# Shaping a nanobody against a Burkholderiales carrier domain

The nanobody covered a patch of helices and loops on a carrier domain-containing protein from Burkholderiales. The helices offered hydrophobic side chains and a serine, while the flanking loops carried charged residues.

Target sequence: MTTVHTQGIEQLRHWLESRNKEGVEITDDLDLIEARLVDSLSFVEFIYIISEASGQEVDPENLDLEKLKTLRAIAQTYF

Starting nanobody: QVQLVESGGGLVQAGGSLRLSCAASERISSINPMGWFRQAPGKEREFVAAINEVIADGDYADSVKGRFTISRDNNKNTISLQMNSLKPEDTAVYYCAARKGLGYDIASGEGLHWGQGTQVTVSS

Here is the predicted structure of the unmutated complex.
Amino acid sequence: MTTVHTQGIEQLRHWLESRNKEGVEITDDLDLIEARLVDSLSFVEFIYIISEASGQEVDPENLDLEKLKTLRAIAQTYF
Amino acid sequence: QVQLVESGGGLVQAGGSLRLSCAASERISSINPMGWFRQAPGKEREFVAAINEVIADGDYADSVKGRFTISRDNNKNTISLQMNSLKPEDTAVYYCAARKGLGYDIASGEGLHWGQGTQVTVSS
């Protein structure tokens, strides 16, 4: 039985890897914004994927960026 | 419905500076980017710089990194582009662009609202 949580976070990892032009290792603690895997152009898509994959509504007007910088923080906050 | 109005273009000598401004007629959501593209004669429109309210640093095309700085004044729905060390190759019509809406999977350049453009001419 495949869990929705496992599939959800893997959707986000796949999207991040598609943007990984420099081939950096995407660990759970990598700062995704500092690594430029998420930038101002892709930020809305990033939020949308988190919302879709987790099934939770992410309020774009009330975001805590520190909870969005790493996969670990995203998993703890939304998954 | 969103209207974008550019200003600040003009003629400048190589090595000089210009500051462009773009005002939006309504608030753009904090996660949606506003930015600049440019089109030189005979060339396709190309990305220059973008910024949103959440990520403090702007995003830049390689050709302008270190010379151009984008900033956003959220209280006035305005972005600015400080252009320093201008080169004749920077000559183009500069277009303000903004994304509006919350749909995902809109590629860069798609789903953008555009201004009318402002001419920047850099003479040697």
């Amino acid at each position: 039985m495949t869990t929705v949580h496992t599939q959800g976070i893997e959707q986000l990892r796949h999207w991040l890897e598609s943007r990984n032009k420099e081939g950096v290792e995407i660990t759970d603690d990598l700062d995704l914004i500092e690594a430029r895997l998420v930038d101002s152009l892709s930020f809305v898509e990033f939020i949308y994927i988190i919302s879709e994959a987790s099934g939770q509504e992410v309020d774009p007007e009330n975001l805590d960026l520190e909870k969005l910088k790493t996969l670990r923080a995203i998993a703890q906050t939304y998954f | 419905q969103v209207q974008l109005v550019e200003s600040g273009g003009g003629l400048v000598q190589a090595g000089g500076s210009l500051r462009l401004s773009c005002a939006a007629s309504e608030r753009i959501s904090s996660i949606n980017p506003m930015g600049w593209f440019r089109q030189a004669p005979g060339k396709e429109r190309e990305f220059v710089a973008a910024i949103n309210e959440v990520i403090a640093d702007g995003d830049y095309a390689d050709s302008v990194k270190g010379r151009f700085t984008i900033s956003r004044d959220n209280n006035k729905n305005t972005i600015s582009l400080q252009m320093n060390s201008l080169k004749p190759e920077d000559t183009a019509v500069y277009y303000c662009a903004a994304r509006k809406g919350l749909g995902y999977d809109i590629a860069s350049g798609e789903g953008l609202h555009w201004g009318q453009g402002t001419q920047v001419t850099v003479s040697s």

All structures and binding effects here were computed, and none was tested experimentally. Numbering runs sequentially along each chain, without an antibody scheme.

Initially, the binder's CDR1 loop met target Phe43, Val44, Pro60 and Glu61. CDR2 lay around target Ser40, and CDR3 reached target Val44 and Tyr48. Each design mutated the parent sequence, meaning the best nanobody so far.

## 1. S29N/G103D/D105N

With S29N/G103D/D105N, the modelled complex seemed about as tightly bound as before, so the parent sequence stayed. Binder Asn29 lost serine's hydrogen bond to target Glu61, while binder Ile31 gained packing on target Ile47. Binder positions 103 and 105 remained without lasting contacts.

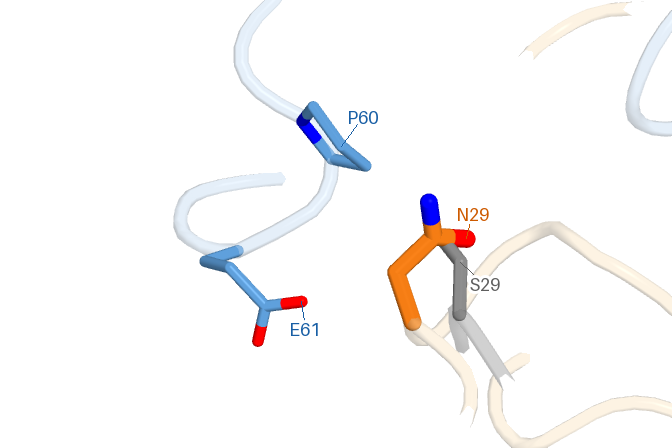
S29N near target Pro60 and Glu61, with the old side chain gray, the new one orange and target residues blue. Throughout, dashed lines are the polar contacts of just the one model drawn; the description keeps to bonds found in a majority of the models.

## 2. S30E/G58S/Y104R

The S30E/G58S/Y104R variant showed greatly reduced predicted binding and had no reliable pose. Binder Ser30 had hydrogen-bonded to target Pro60 and Glu61, and binder Tyr104 had rested against target Tyr48. Placing glutamate beside an acidic loop, or losing aromatic packing, may have hurt.

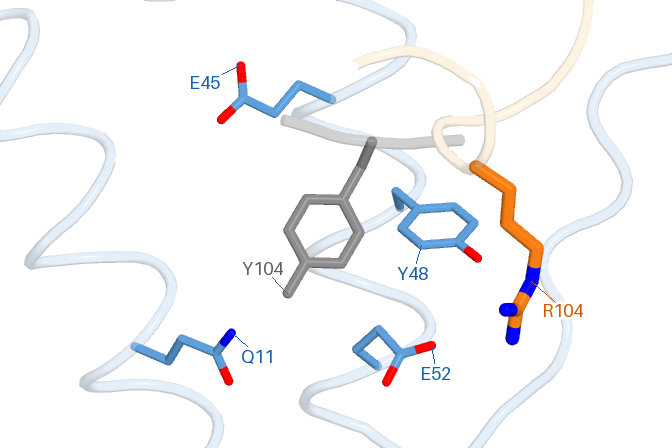
Y104R overlaid on the parent's pose, with target Gln11, Glu45, Tyr48 and Glu52.

## 3. L102E/S108N

With L102E/S108N, predicted binding came out about equal to that of the parent sequence, which was retained. Binder Leu102 had only grazed target Val44 and Tyr48, and neither new residue held a contact, so there was probably little to lose.

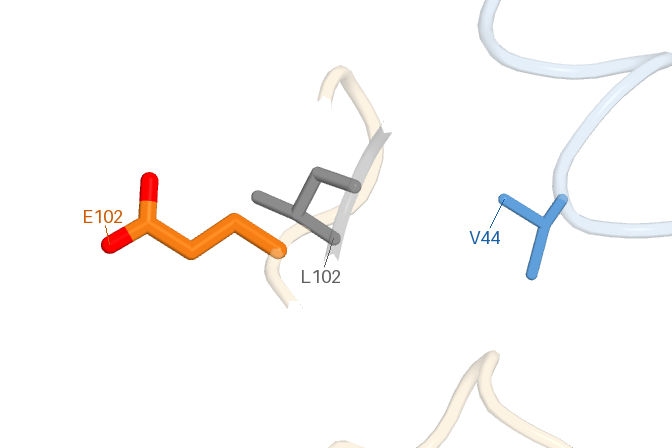
L102E beside target Val44.

## 4. G58S/D105E

With G58S/D105E, the modelled complex seemed far more loosely bound, and its geometry was uncertain. The old contacts explain little, since binder Gly58 had only brushed target Arg36 and binder Asp105 had no steady partner. Design 2 also contained G58S, hinting that CDR2 needed glycine's small size or backbone freedom.

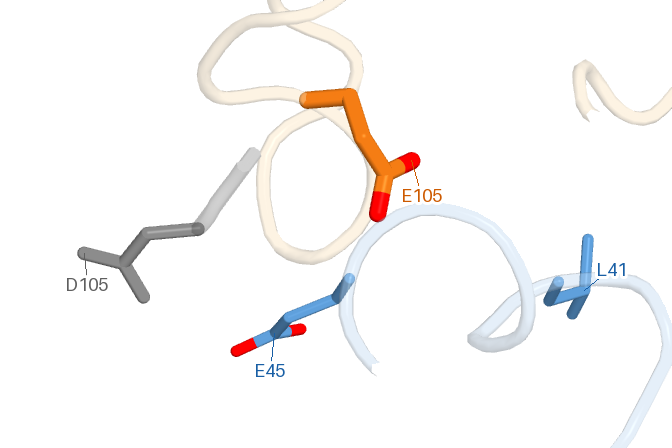
D105E overlaid on the parent's pose, with target Leu41 and Glu45.

## 5. I31L/G103E

The I31L/G103E variant showed reduced predicted binding and could not be placed confidently. Binder Ile31 had nestled against target Phe43, Val44 and Pro60. Leucine is similarly hydrophobic but branches differently, so shape may have mattered, although the added glutamate could also be responsible.

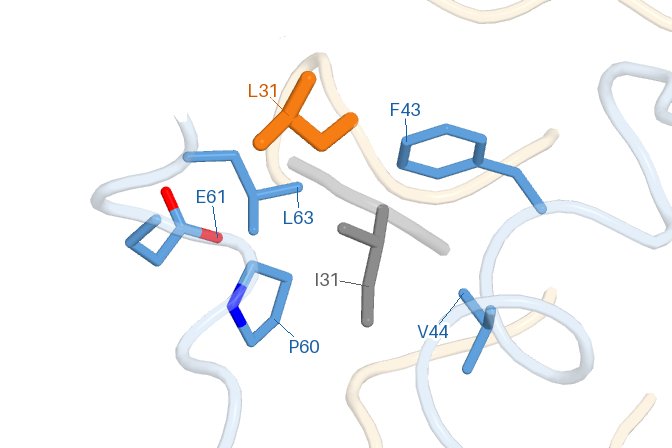
I31L with target Phe43, Val44, Pro60, Glu61 and Leu63.

## 6. S30F/L102Y

With S30F/L102Y, computed binding came out weaker than for the parent sequence, with no dependable pose. Phenylalanine lacks the hydroxyl that let binder Ser30 bond to the backbone of target Pro60, and either new ring may have crowded the interface.

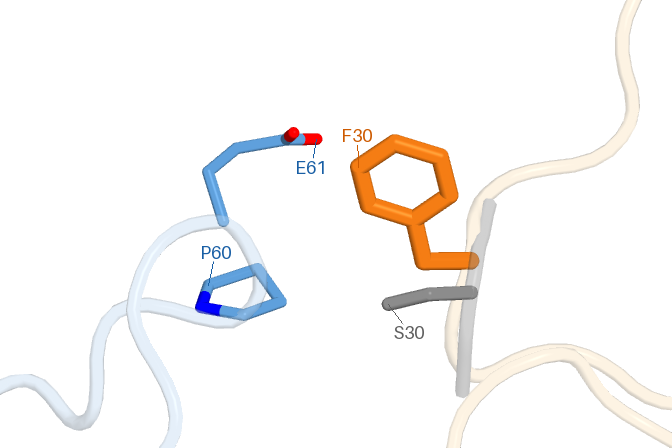
S30F beside target Pro60 and Glu61.

## 7. I31S/N52L/R99S

With I31S/N52L/R99S, the predicted complex seemed much more loosely bound, and its arrangement was unresolved. Binder Ile31 and Arg99 had both covered target Val44, which small polar serines would probably do poorly. Leucine also replaced binder Asn52 against target Ser40, so the causes cannot be separated.

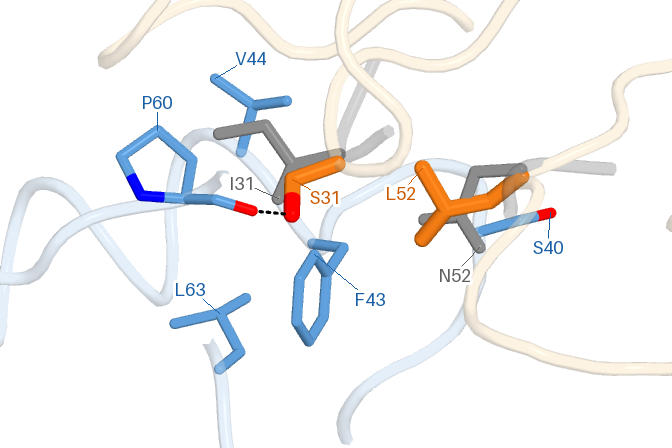
I31S/N52L with target Ser40, Phe43, Val44, Pro60 and Leu63.

## 8. S30R/N52A/V54I

The S30R/N52A/V54I variant showed improved predicted binding and became the parent sequence. Binder Arg30 kept the hydrogen bond to target Pro60's backbone, reached that of Leu63, and packed against Pro60 and Glu61, though the bond to Glu61 disappeared. Binder Ile54 added target Leu63 to valine's contacts with Phe43 and Leu65.

Binder Ala52 gained a backbone hydrogen bond to target Ser40, while binder Ala50 lost its own. Nearby, binder Gly58 bonded to target Arg36, and binder Asp59 to target Leu41's backbone. Fuller hydrophobic coverage and a resettled CDR2 plausibly helped, but no mutation was tested alone.

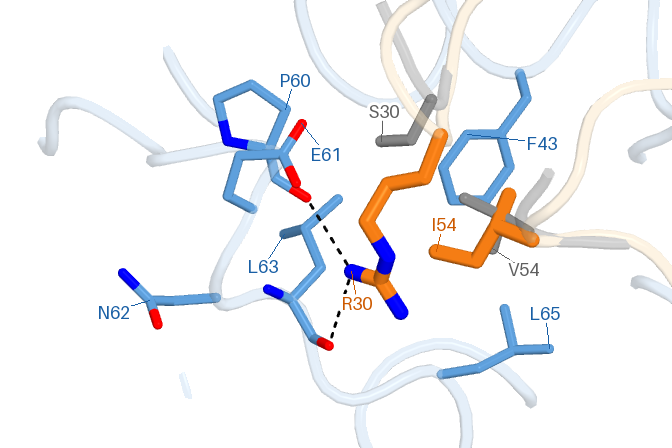
S30R/V54I with target Phe43, Pro60, Glu61, Asn62, Leu63 and Leu65.

## 9. R27S/I55P/L102N

With R27S/I55P/L102N, predicted binding came out far weaker than for the new parent sequence, and no trustworthy pose emerged. Binder Arg27 had formed a salt bridge with target Glu61, and binder Ile55 had contacted target Ile33, Ser40 and Phe43. Proline may have removed that packing and distorted CDR2.

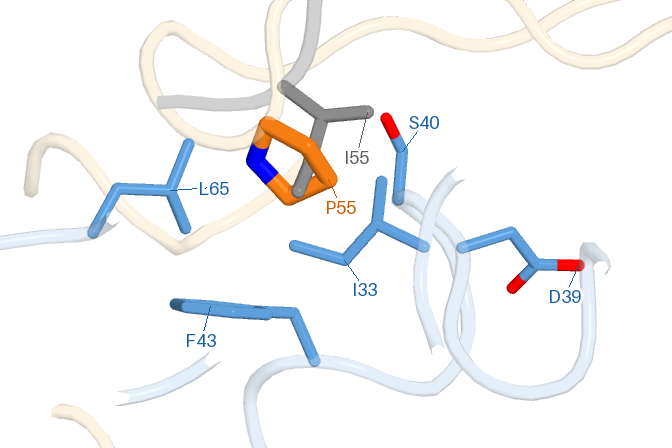
I55P with target Ile33, Asp39, Ser40, Phe43 and Leu65.

## 10. R27I/N32L

With R27I/N32L, the modelled complex seemed about as tightly bound, and the parent sequence stayed. Binder Ile27 gave up the salt bridge to target Glu61. Binder position 32 still only skimmed target Val44, against which binder Arg99 now packed. The salt bridge therefore appeared dispensable.

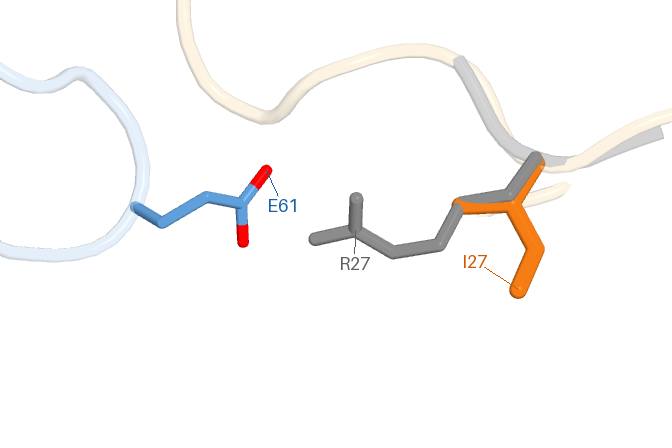
R27I beside target Glu61.

## 11. I51Y/A52G

The I51Y/A52G variant showed sharply reduced predicted binding, and its placement was unclear. Glycine removed binder Ala52's methyl group beside target Ser40 and may have loosened the loop. Binder Ile51 had hardly met that serine, but a bulky tyrosine could have disturbed CDR2 itself.

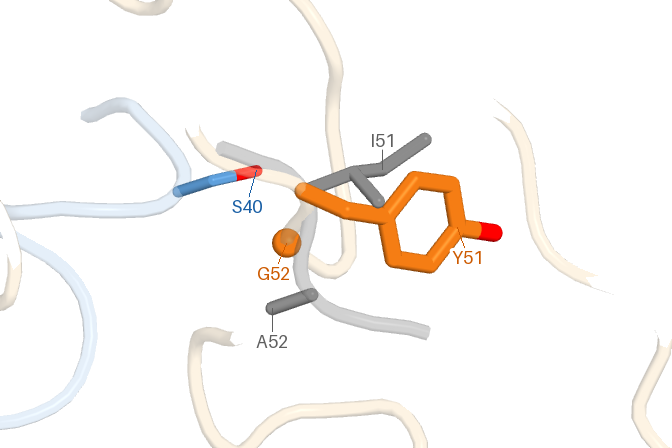
I51Y/A52G overlaid on the parent's pose, with target Ser40.

## 12. I51K/D57F

With I51K/D57F, predicted binding came out stronger, and this design became the parent sequence. Binder Asp57 had only brushed the target, whereas Phe57 packed against target Ile33, Arg36 and Asp39 and made a backbone hydrogen bond to Ser40. Binder position 51 stayed marginal.

The contacts point to phenylalanine, which added nonpolar surface and removed a negative charge near target Asp39, though a role for lysine cannot be excluded. The gain came despite target Arg36 losing its salt bridge to binder Asp59 and its bond to binder Gly58. Binder Arg30's contacts also faded.

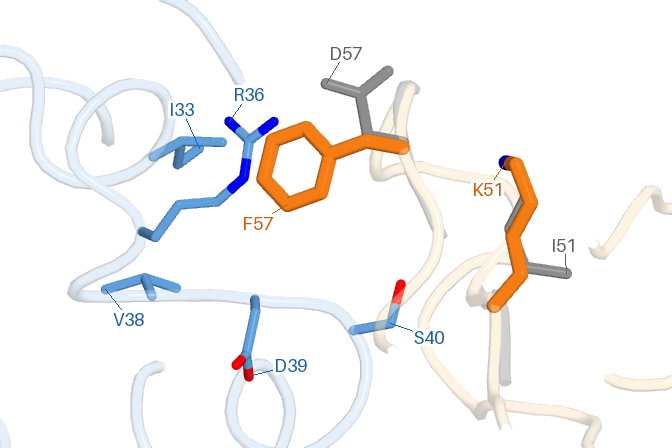
I51K/D57F with target Ile33, Arg36, Val38, Asp39 and Ser40.

## 13. I31P/A52P/D59G

With I31P/A52P/D59G, the computed complex seemed far more loosely bound and lacked a convincing pose. Glycine removed the binder Asp59 side chain that had hydrogen-bonded to the backbone of target Ser40 and Leu41. The prolines may also have bent both contacting loops.

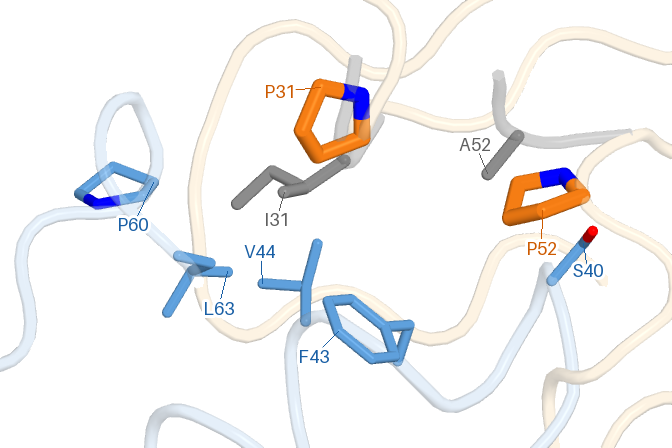
I31P/A52P overlaid on the parent's pose, with target Ser40, Phe43, Val44, Pro60 and Leu63.

## 14. R30H/A50L/G103M

The R30H/A50L/G103M variant showed reduced predicted binding. Binder His30 bonded to target Pro60's backbone, while binder Met103 found no stable partner. Binder Leu50 touched target Leu41 as alanine had, but the binder's framework Phe47 lost that contact, perhaps displaced by the larger side chain.

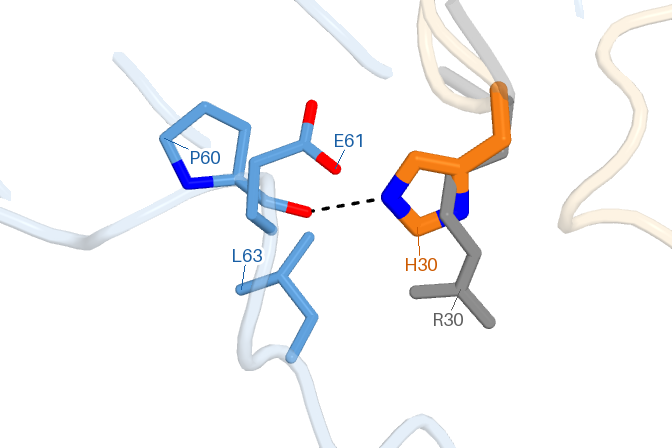
R30H with target Pro60, Glu61 and Leu63.

## 15. I31V/I54P/Y104W

With I31V/I54P/Y104W, modelled binding came out far weaker than for the parent sequence. Binder Val31 no longer reached target Val44, and binder Pro54 lost target Leu65. New packing by binder Trp104 on target Leu41 and binder Leu102 on target Tyr48 apparently could not compensate.

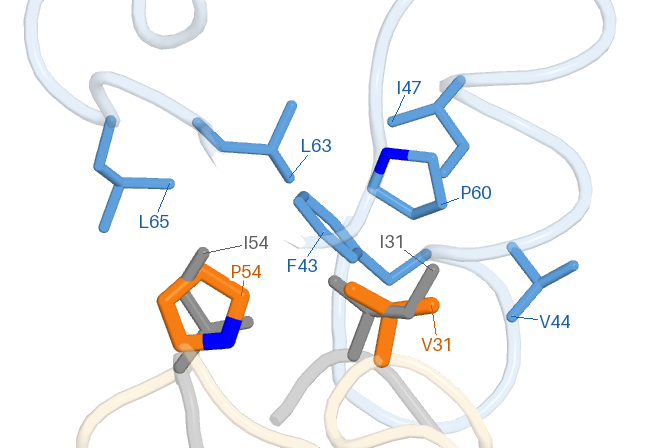
I31V/I54P with target Phe43, Val44, Ile47, Pro60, Leu63 and Leu65.

## 16. R30A/I31T

With R30A/I31T, the predicted complex seemed more loosely bound. Binder Ala30 lost arginine's glancing contacts, and binder Thr31 kept target Phe43 and Pro60 but missed Val44. As with valine, a shorter side chain seemed unable to span this patch.

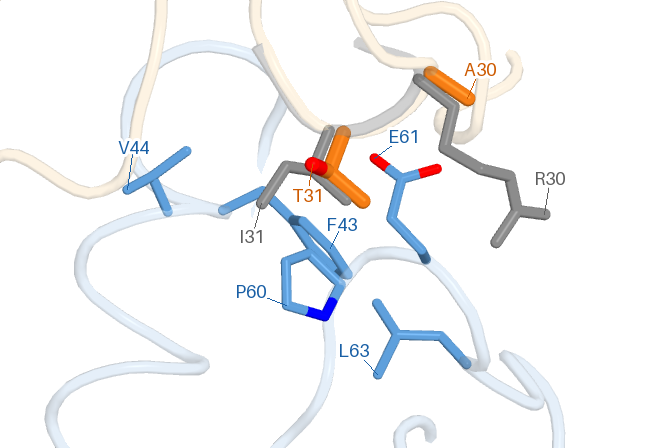
R30A/I31T with target Phe43, Val44, Pro60, Glu61 and Leu63.

## 17. A52D/I55F

The A52D/I55F variant showed greatly reduced predicted binding, with no settled pose. Binder Ala52 and Ile55 had both fitted against target Ser40. Burying a charge there could be costly, and phenylalanine may have been too large for isoleucine's space.

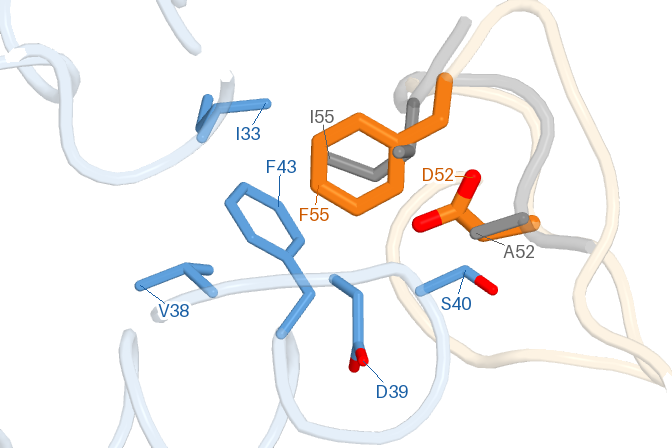
A52D/I55F with target Ile33, Val38, Asp39, Ser40 and Phe43.

## 18. R30S/A52N/F57D

With R30S/A52N/F57D, which restored starting residues, computed binding came out weaker than for the parent sequence. Binder Asn52 added a hydrogen bond to target Ser40, and binder Asp59 regained its salt bridge with target Arg36. However, binder Asp57 lost the ring's packing, and binder Ser30 only grazed target Pro60. The polar gains seemingly could not replace the aromatic contact.

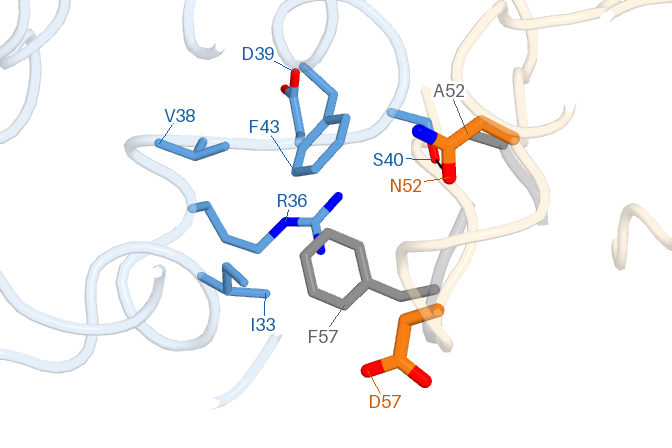
A52N/F57D with target Ile33, Arg36, Val38, Asp39, Ser40 and Phe43.

## 19. A50S/I55V

With A50S/I55V, the modelled complex seemed far more loosely bound. Binder Val55 kept target Phe43 but lost Ile33 and Ser40. Binder Ser50 still met target Leu41, now bringing a hydroxyl to a hydrophobic surface. Either small change may have spoiled a close fit.

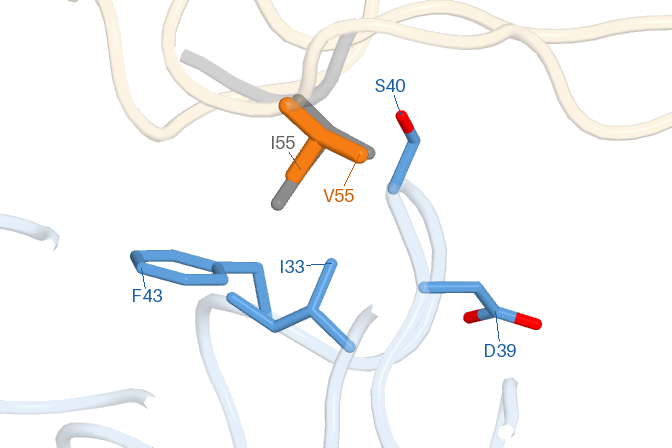
I55V with target Ile33, Asp39, Ser40 and Phe43.

## What this target wants from a binder

Design 12 was the best overall, carrying S30R/I51K/N52A/V54I/D57F. Its predicted binding was far better than that of the starting nanobody, with moderate confidence in the interface.

Final nanobody: QVQLVESGGGLVQAGGSLRLSCAASERISRINPMGWFRQAPGKEREFVAAKAEIIAFGDYADSVKGRFTISRDNNKNTISLQMNSLKPEDTAVYYCAARKGLGYDIASGEGLHWGQGTQVTVSS

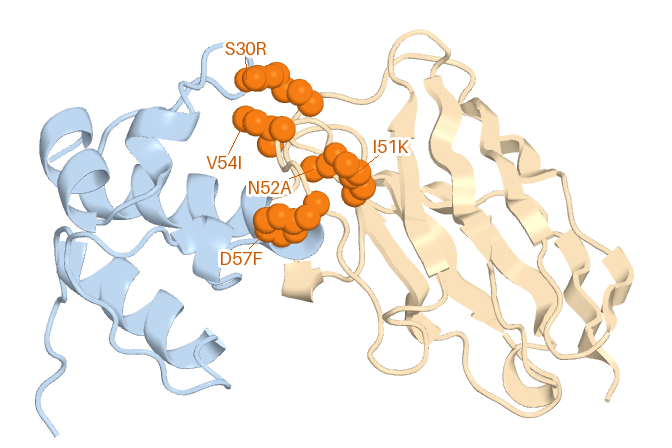
The final complex, with the target pale blue, the binder pale orange and side chains changed from the start as orange spheres.

The predictions favored closely sized hydrophobic side chains around target Phe43, with isoleucine at binder positions 31, 54 and 55. They also favored binder Phe57 against target Ile33, Arg36 and Asp39. Around target Ser40 and Leu41, the preferred binder had small alanines at 50 and 52, packing from Phe47, and hydrogen bonds from Asp59 and the backbones of residues 52 and 57. Binder Arg99 and Leu102 added packing on target Val44 and Pro60, respectively, while salt bridges seemed less important.

Because mutations came in groups, individual preferences remain inferences. With that caution, the predictions argued against shortening those isoleucines, putting proline in contacting loops, replacing binder Gly58, or adding bulk or polarity at binder positions 50 and 52.